Minibinder mutations at the FlgB interface

The target is the flagellar basal body rod protein FlgB from Ahrensia.

Target sequence: METTSIFSIASTNAQWLSARQATVAGNIANANVTTYKALDTASFADTLNDVTNKMELTNVNHLTGTRSIGDVAIESSGKGVSLEAELAKSSQVRSQTELNTAITSSFHRMLLMTVKP

Starting binder sequence: DDDRKEYISKLLYVLYNDDGFYEEFRGIVDEIVERRIKDNGYSEEEYGRIEDRTYERADFVKEKMKEILISLLNQ

The two are predicted to dock like this:
Amino acid sequence: METTSIFSIASTNAQWLSARQATVAGNIANANVTTYKALDTASFADTLNDVTNKMELTNVNHLTGTRSIGDVAIESSGKGVSLEAELAKSSQVRSQTELNTAITSSFHRMLLMTVKP
Amino acid sequence: DDDRKEYISKLLYVLYNDDGFYEEFRGIVDEIVERRIKDNGYSEEEYGRIEDRTYERADFVKEKMKEILISLLNQ
């Protein structure tokens, strides 16, 4: 049975959120370009599975033309940029980043409590 | 929404896997305990008592973490 740490999962989530933020920013910067196709990250579930199964992730990253930001795969949506959709994603990224920070901080603090006199 | 639920669910999975959680947290707890003792100069006997208490507290913390994550998942 392979063990995955709470903080490793939280770190992967933070990396995924950072990649998603970068993708959203790029889409917004090109919102006025009619031929530009919006980019998206893979889902967090797929990203975590890929990171956990390093052999399969390595094979995917070996393919020429595959986009990624760190361990996070990036794909074209095939659609133009919807500024409203990108702003909604930006809000979601902000909210989920705050959640990740709160969880990580709370759990770290709780571990410190176990060693207090 | 789906990505948020997946994140919380994966954290919960680790906490419900008692063997994996314990072994993972043991490494973290041991490092913290050793640093605390080094900083405070506790005796070997004091070290043993702190270690025992720390593992008892770690079990409590695991259950509290589960409660927090379940609450967040229901939002």

Nothing here is measured in a laboratory: every structure and every outcome is a computed prediction.

The first variant, I8A, is predicted to weaken binding relative to the starting design. Binder I8, in helix 1, only grazes target L99, and alanine makes no lasting contact. Farther away, binder R53 and T54 lose their hydrogen bonds to the target backbone. So small a direct contact hardly explains the result, and isoleucine may matter more for holding the binder's helices in place.

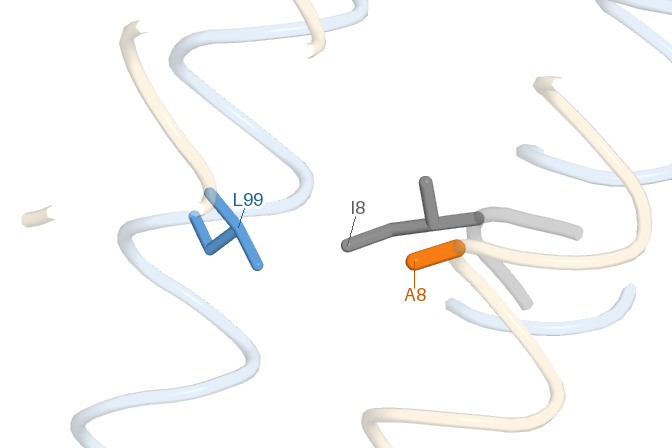
The I8A mutation beside target L99, with the old side chain in gray, the new one in orange and target residues in blue. Throughout, dashed lines are the polar contacts of just the one model drawn; some don't hold up in repeat predictions, and the text doesn't count them.

K64R, in helix 3, leaves predicted binding about the same. Arginine rests against target M110, which lysine only brushes, and binder R36 reaches target P117, while binder T54 loses its hydrogen bond to the backbone of target T114. Either long, basic side chain appears acceptable here, and lysine stays.

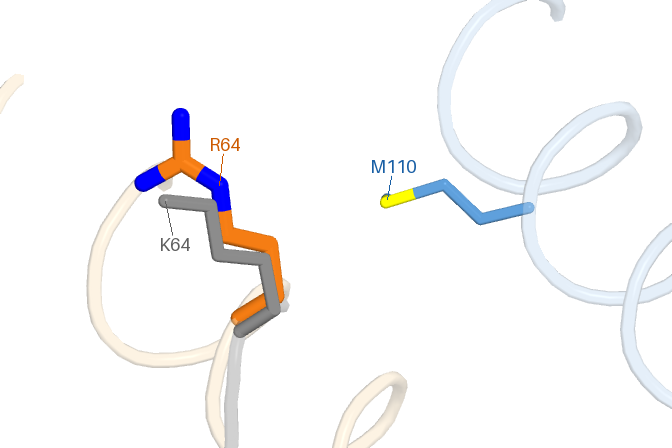
The K64R mutation with target M110.

The calculation is indifferent to L15F in helix 1. Phenylalanine keeps leucine's contact with target I6 and extends to target F107, but binder I68 loses touch with that same F107 as several helix 3 contacts shift. The larger ring seems to redistribute hydrophobic packing without improving it, so the starting sequence remains the working design.

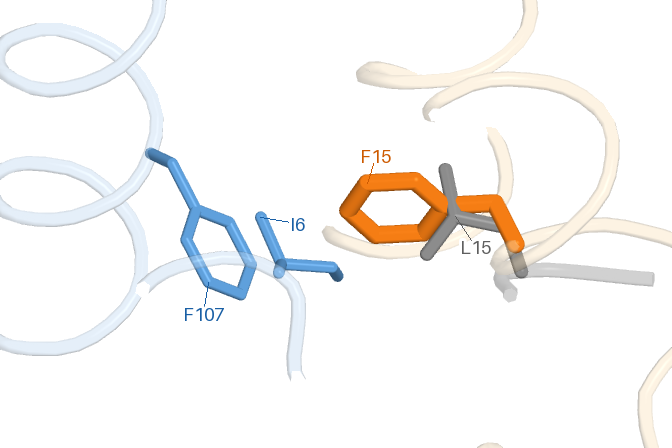
The L15F mutation with target I6 and F107.

Y7I is disfavored by the calculation. From helix 1, binder Y7 lies against target I9, A10, N13, F44 and N100 and forms a hydrogen bond with N100. Isoleucine retains only N13 and F44. A short, branched side chain probably cannot span this site as a flat aromatic ring does, and the mutation is dropped.

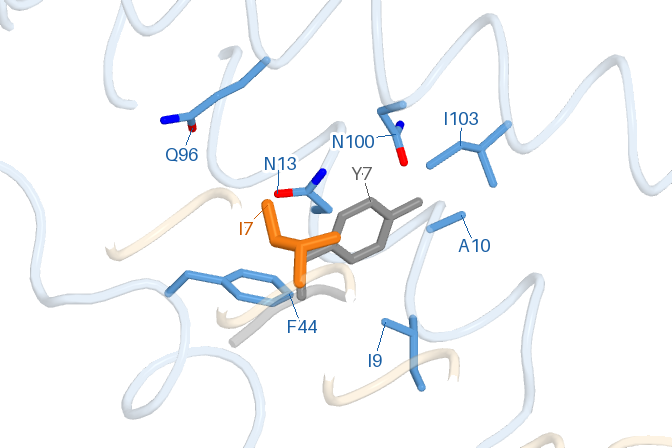
The Y7I mutation among target I9, A10, N13, F44, Q96, N100 and I103.

Together, I28V and T54A are predicted to strengthen binding. In helix 2, valine keeps the contact that I28 makes with target L111. In helix 3, alanine still touches target T114 but gives up threonine's hydrogen bond to its backbone, and binder I50 gains a contact with target V115. Smaller side chains may let the binder settle more comfortably against the end of the target helix, though neither mutation can be credited separately. Both enter the working design.

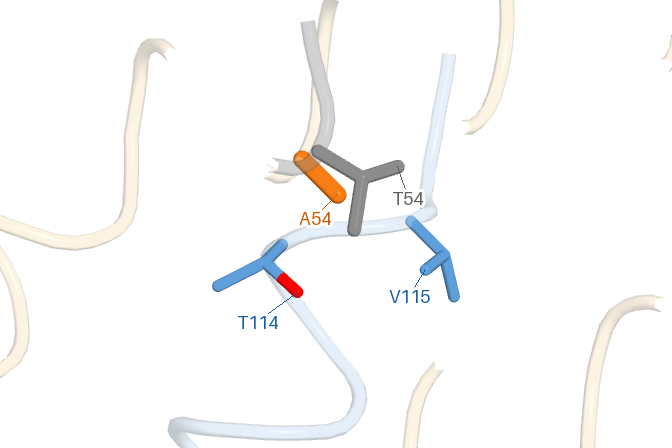
The T54A mutation with target T114 and V115.

Pairing M65I with I68W, both in helix 3, is predicted to weaken binding. Isoleucine at 65 keeps target F107 and M110 but loses methionine's contact with L111. Tryptophan at 68 leaves F107 and M110 for target I103 and S106. The original pair probably follows the hydrophobic face of the target helix better, but the fault could lie with either mutation, and neither is kept.

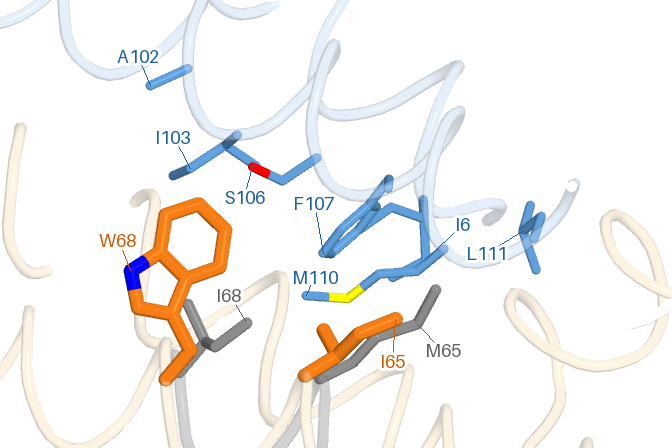
The M65I and I68W mutations with target I6, A102, I103, S106, F107, M110 and L111.

E6V makes no appreciable difference to predicted binding. Valine touches target F44 and A45 just as glutamate does from this spot in helix 1. That suggests the contact relies on the carbon atoms near the backbone and has little need of the negative charge. The working design keeps E6.

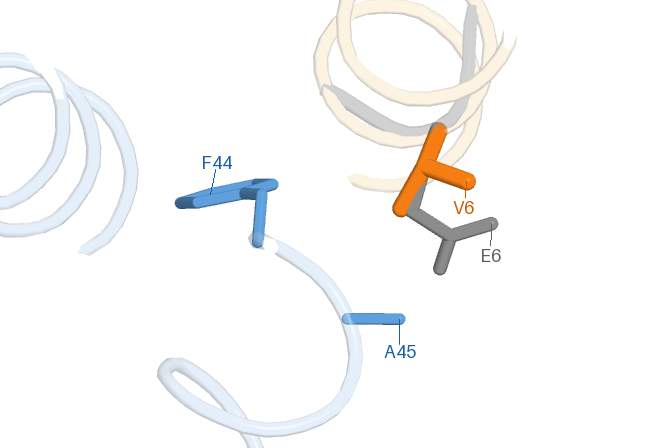
The E6V mutation with target F44 and A45.

F25W, in helix 2, is favored by the calculation. In the working design, binder F25 touches target T114. Tryptophan keeps that contact, reaches target L111 and forms a hydrogen bond with T114, while binder F21 also comes against L111. Binder R57 loses its bonds to the backbone of target M113 and P117, yet the balance is positive. A ring bearing an NH group plausibly suits a site where a leucine sits beside a polar threonine, and W25 is carried forward.

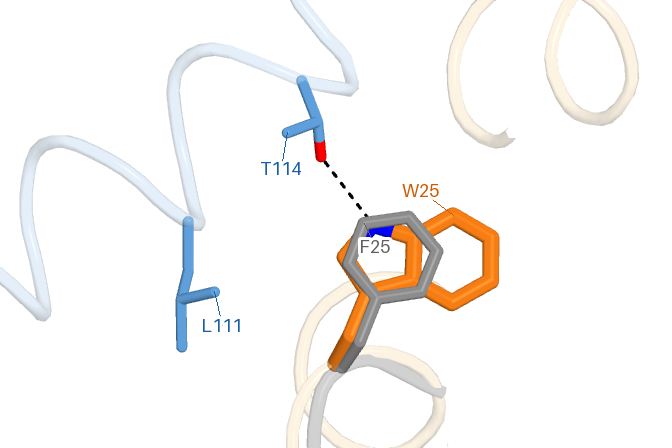
The F25W mutation with target L111 and T114.

The combination of E6R and R57Q is predicted to weaken binding sharply. Arginine at 6 loses target F44 and only skims A45. In helix 3, binder R57 lies along target T114 and forms hydrogen bonds with the backbone of T114 and K116, whereas glutamine bonds only to T114. The bond between binder W25 and target T114 also disappears. Both sites lose contact, so the cost cannot be assigned to one, and the pair is discarded.

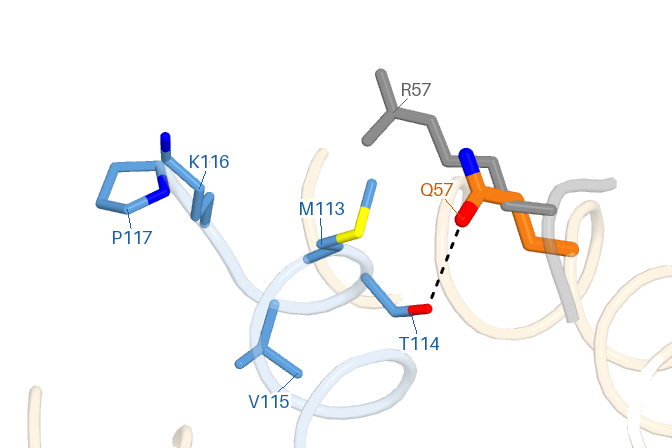
The R57Q mutation with target M113, T114, V115, K116 and P117.

With V61L, predicted binding falls steeply. Binder V61, in helix 3, touches both M110 and T114, a turn apart on the target helix, while leucine touches only M110. The site seems to need a compact side chain that fits between them, and leucine's extra length may crowd it. Valine is retained.

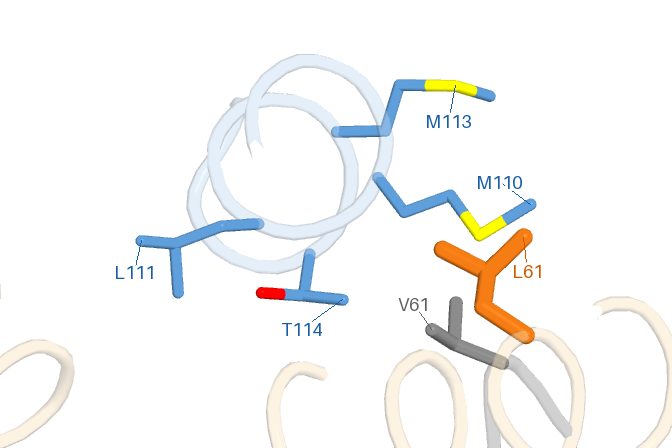
The V61L mutation with target M110, L111, M113 and T114.

Y7V with M65A is strongly disfavored. Like isoleucine before it, valine at 7 holds only target N13 and F44, giving up I9, A10 and N100. Alanine at 65 keeps target F107 but cannot reach M110 or L111, and binder I68 loses F107. Removing bulk from two separate patches likely leaves both underfilled, although their shares of the loss are unknown. The working design is unchanged.

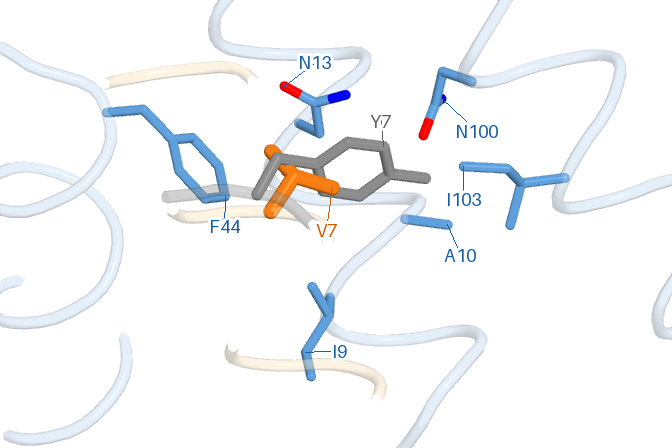
The Y7V mutation among target I9, A10, N13, F44, N100 and I103.

A58G and L69F, both in helix 3, are together predicted to weaken binding substantially. Position 58 has only a glancing contact with target T114 before and after, but glycine generally makes a helix less stable. Phenylalanine at 69 trades leucine's contact with target F107 for one with I103. Nearby, binder I68 loses target F107 and M110, and binder M65 loses target L111. A looser helix, an oversized ring or both could be responsible, and neither mutation is adopted.

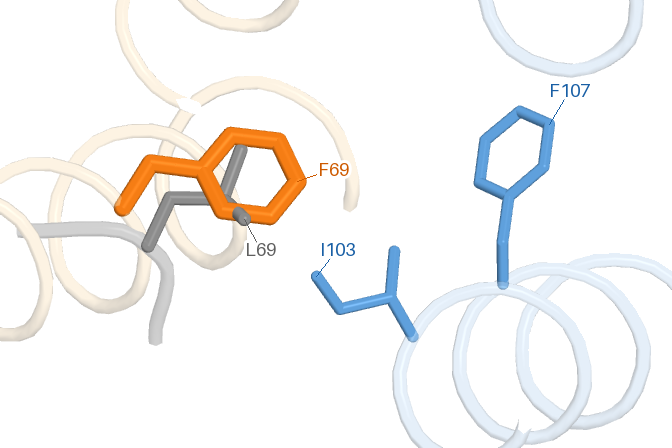
The L69F mutation with target I103 and F107.

The calculation also weighs heavily against D3T with L69N. Near the start of helix 1, binder D3 touches target W16 and F44, forms a salt bridge with R20 and bonds to the backbone of F44. Uncharged threonine keeps W16 and gains target Q96, but loses R20 and F44. Asparagine at 69 puts a polar amide where leucine meets target F107, and makes only faint contact with that residue and I103. Either loss could matter, and the working design keeps D3 and L69.

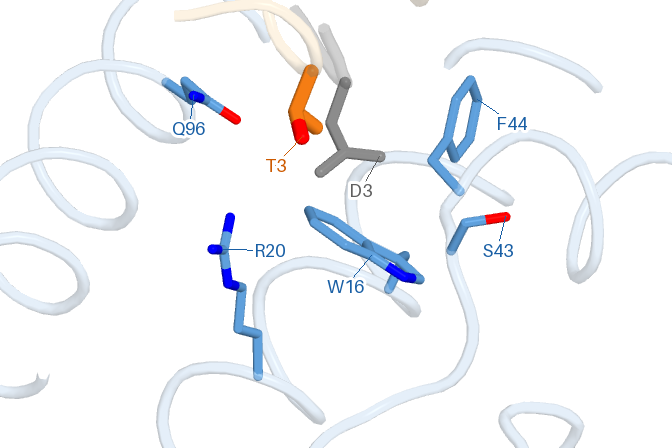
The D3T mutation with target W16, R20, S43, F44 and Q96.

R57L is predicted to weaken binding by a wide margin. Leucine still rests on target T114, but its side chain cannot form arginine's hydrogen bonds to the backbone of T114 and K116. As in the variant containing R57Q, binder W25 also loses its bond to T114. This single mutation isolates the position and suggests that the target's tail needs a long hydrogen bond donor, for which hydrophobic contact is no substitute. R57 stays.

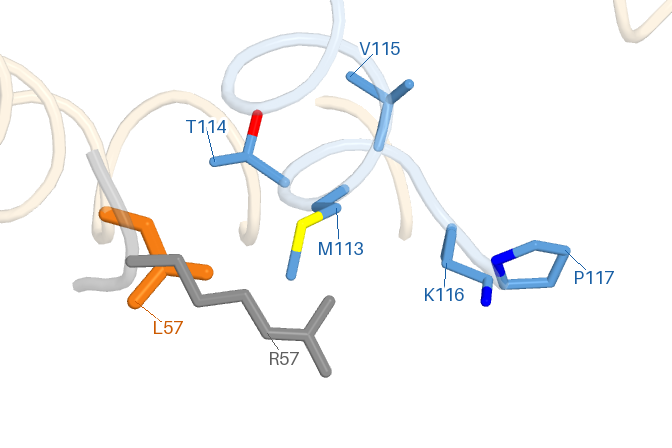
The R57L mutation with target M113, T114, V115, K116 and P117.

For W25H, predicted binding is essentially unchanged. Histidine preserves tryptophan's contacts with target L111 and T114, including the hydrogen bond to T114. Since both rings can form that bond and phenylalanine cannot, a polar ring nitrogen appears more important here than sheer size. W25 remains in the working design.

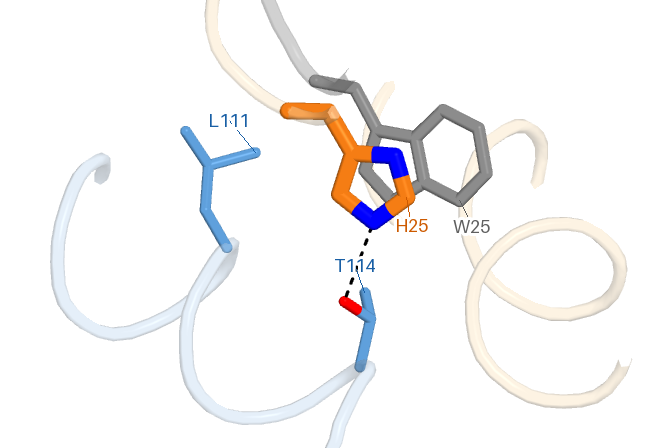
The W25H mutation with target L111 and T114.

A variant carrying R36A and L72F is strongly disfavored by the calculation. Alanine at 36, in helix 2, removes arginine's hydrogen bond to the backbone of target V115 and makes no regular contact of its own. Phenylalanine at 72, in helix 3, touches the same target L99 and I103 as leucine. The lost bond is the more visible change, but binder R53 picks up a bond to that same backbone, and a poor fit of the ring cannot be excluded. Both mutations are set aside.

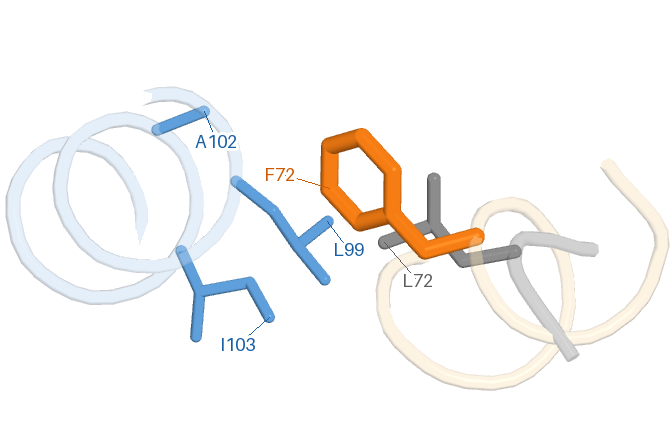
The L72F mutation with target L99, A102 and I103.

Y7F is predicted to strengthen binding. Phenylalanine keeps tyrosine's contacts with target I9, A10, N13, F44 and N100, losing only the hydrogen bond to N100. Elsewhere, binder V14 gains a contact with target T4, and binder E24 bonds to target S5. Taken with the isoleucine and valine variants, this points to the ring as the useful feature. The hydroxyl may cost more to bury than its bond repays, and F7 joins the working design.

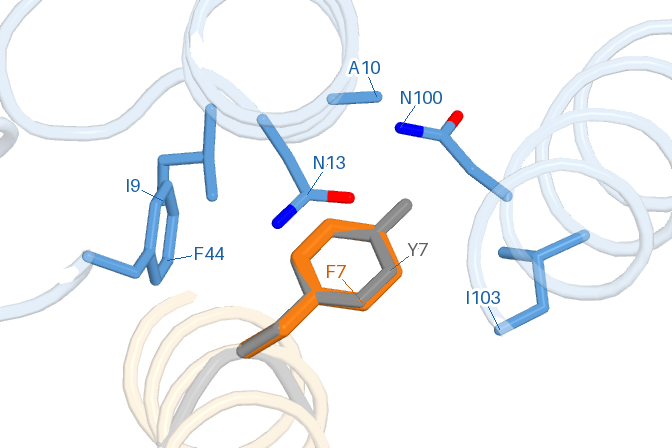
The Y7F mutation among target I9, A10, N13, F44, N100 and I103.

R53I with R57H, both in helix 3, is predicted to weaken binding severely. Binder R53 has only a marginal contact with target P117, and isoleucine has none that persists. Histidine at 57 stays against target T114 but lacks arginine's hydrogen bond to the backbone of K116. This fits the other replacements of R57, though R53I may contribute, and the pair is not kept.

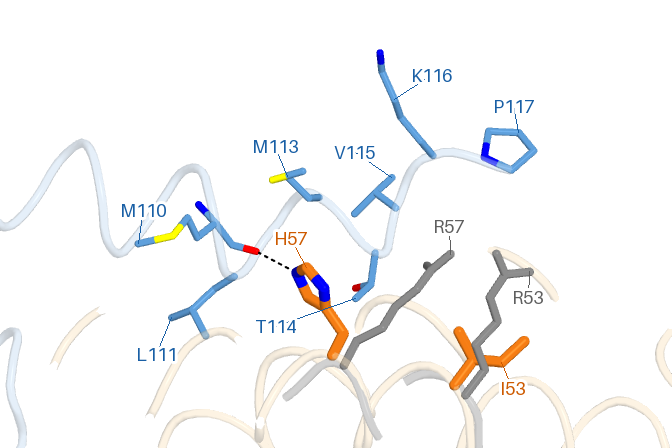
The R57H and R53I mutations with target M110, L111, M113, T114, V115, K116 and P117.

The best design overall carries Y7F, F25W, I28V and T54A. It is predicted to bind far more strongly than the starting design, and its interface is modelled with confidence.

Final binder sequence: DDDRKEFISKLLYVLYNDDGFYEEWRGVVDEIVERRIKDNGYSEEEYGRIEDRAYERADFVKEKMKEILISLLNQ

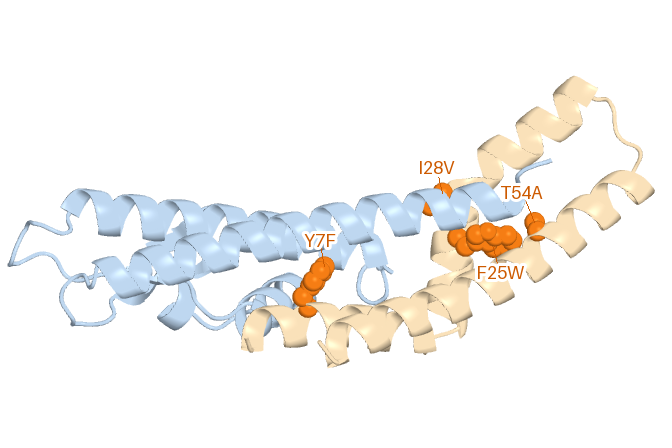
The whole final complex, with the target in pale blue, the binder in pale orange and the side chains that differ from the start as orange spheres.

Against FlgB, the predictions favor an aromatic ring at binder position 7, spanning target I9, A10, N13, F44 and N100, with phenylalanine preferred to tyrosine and short, branched residues best avoided. Around target T114, they favor a hydrogen-bonding ring at binder position 25, either tryptophan or histidine, a compact valine at 61, and arginine at 57 to reach the backbone of the target's tail. The smaller V28 and A54 are favored as a pair, and I8 is preferred to alanine despite its modest contact.

Along the target's hydrophobic stripe of L99, I103, F107, M110 and L111, the predictions support flexible or aliphatic side chains such as binder M65, I68, L69 and L72. Variants that enlarge, shorten or add polarity to these residues fare worse, though always with a second mutation present. The same caution applies to keeping binder D3 opposite target R20 and binder R36 beside target V115. Binder positions 6, 15 and 64 tolerate valine, phenylalanine and arginine respectively. Overall, the calculation favors side chains sized to their sites and warns against adding bulk to helix 3 or giving up the reach of R57.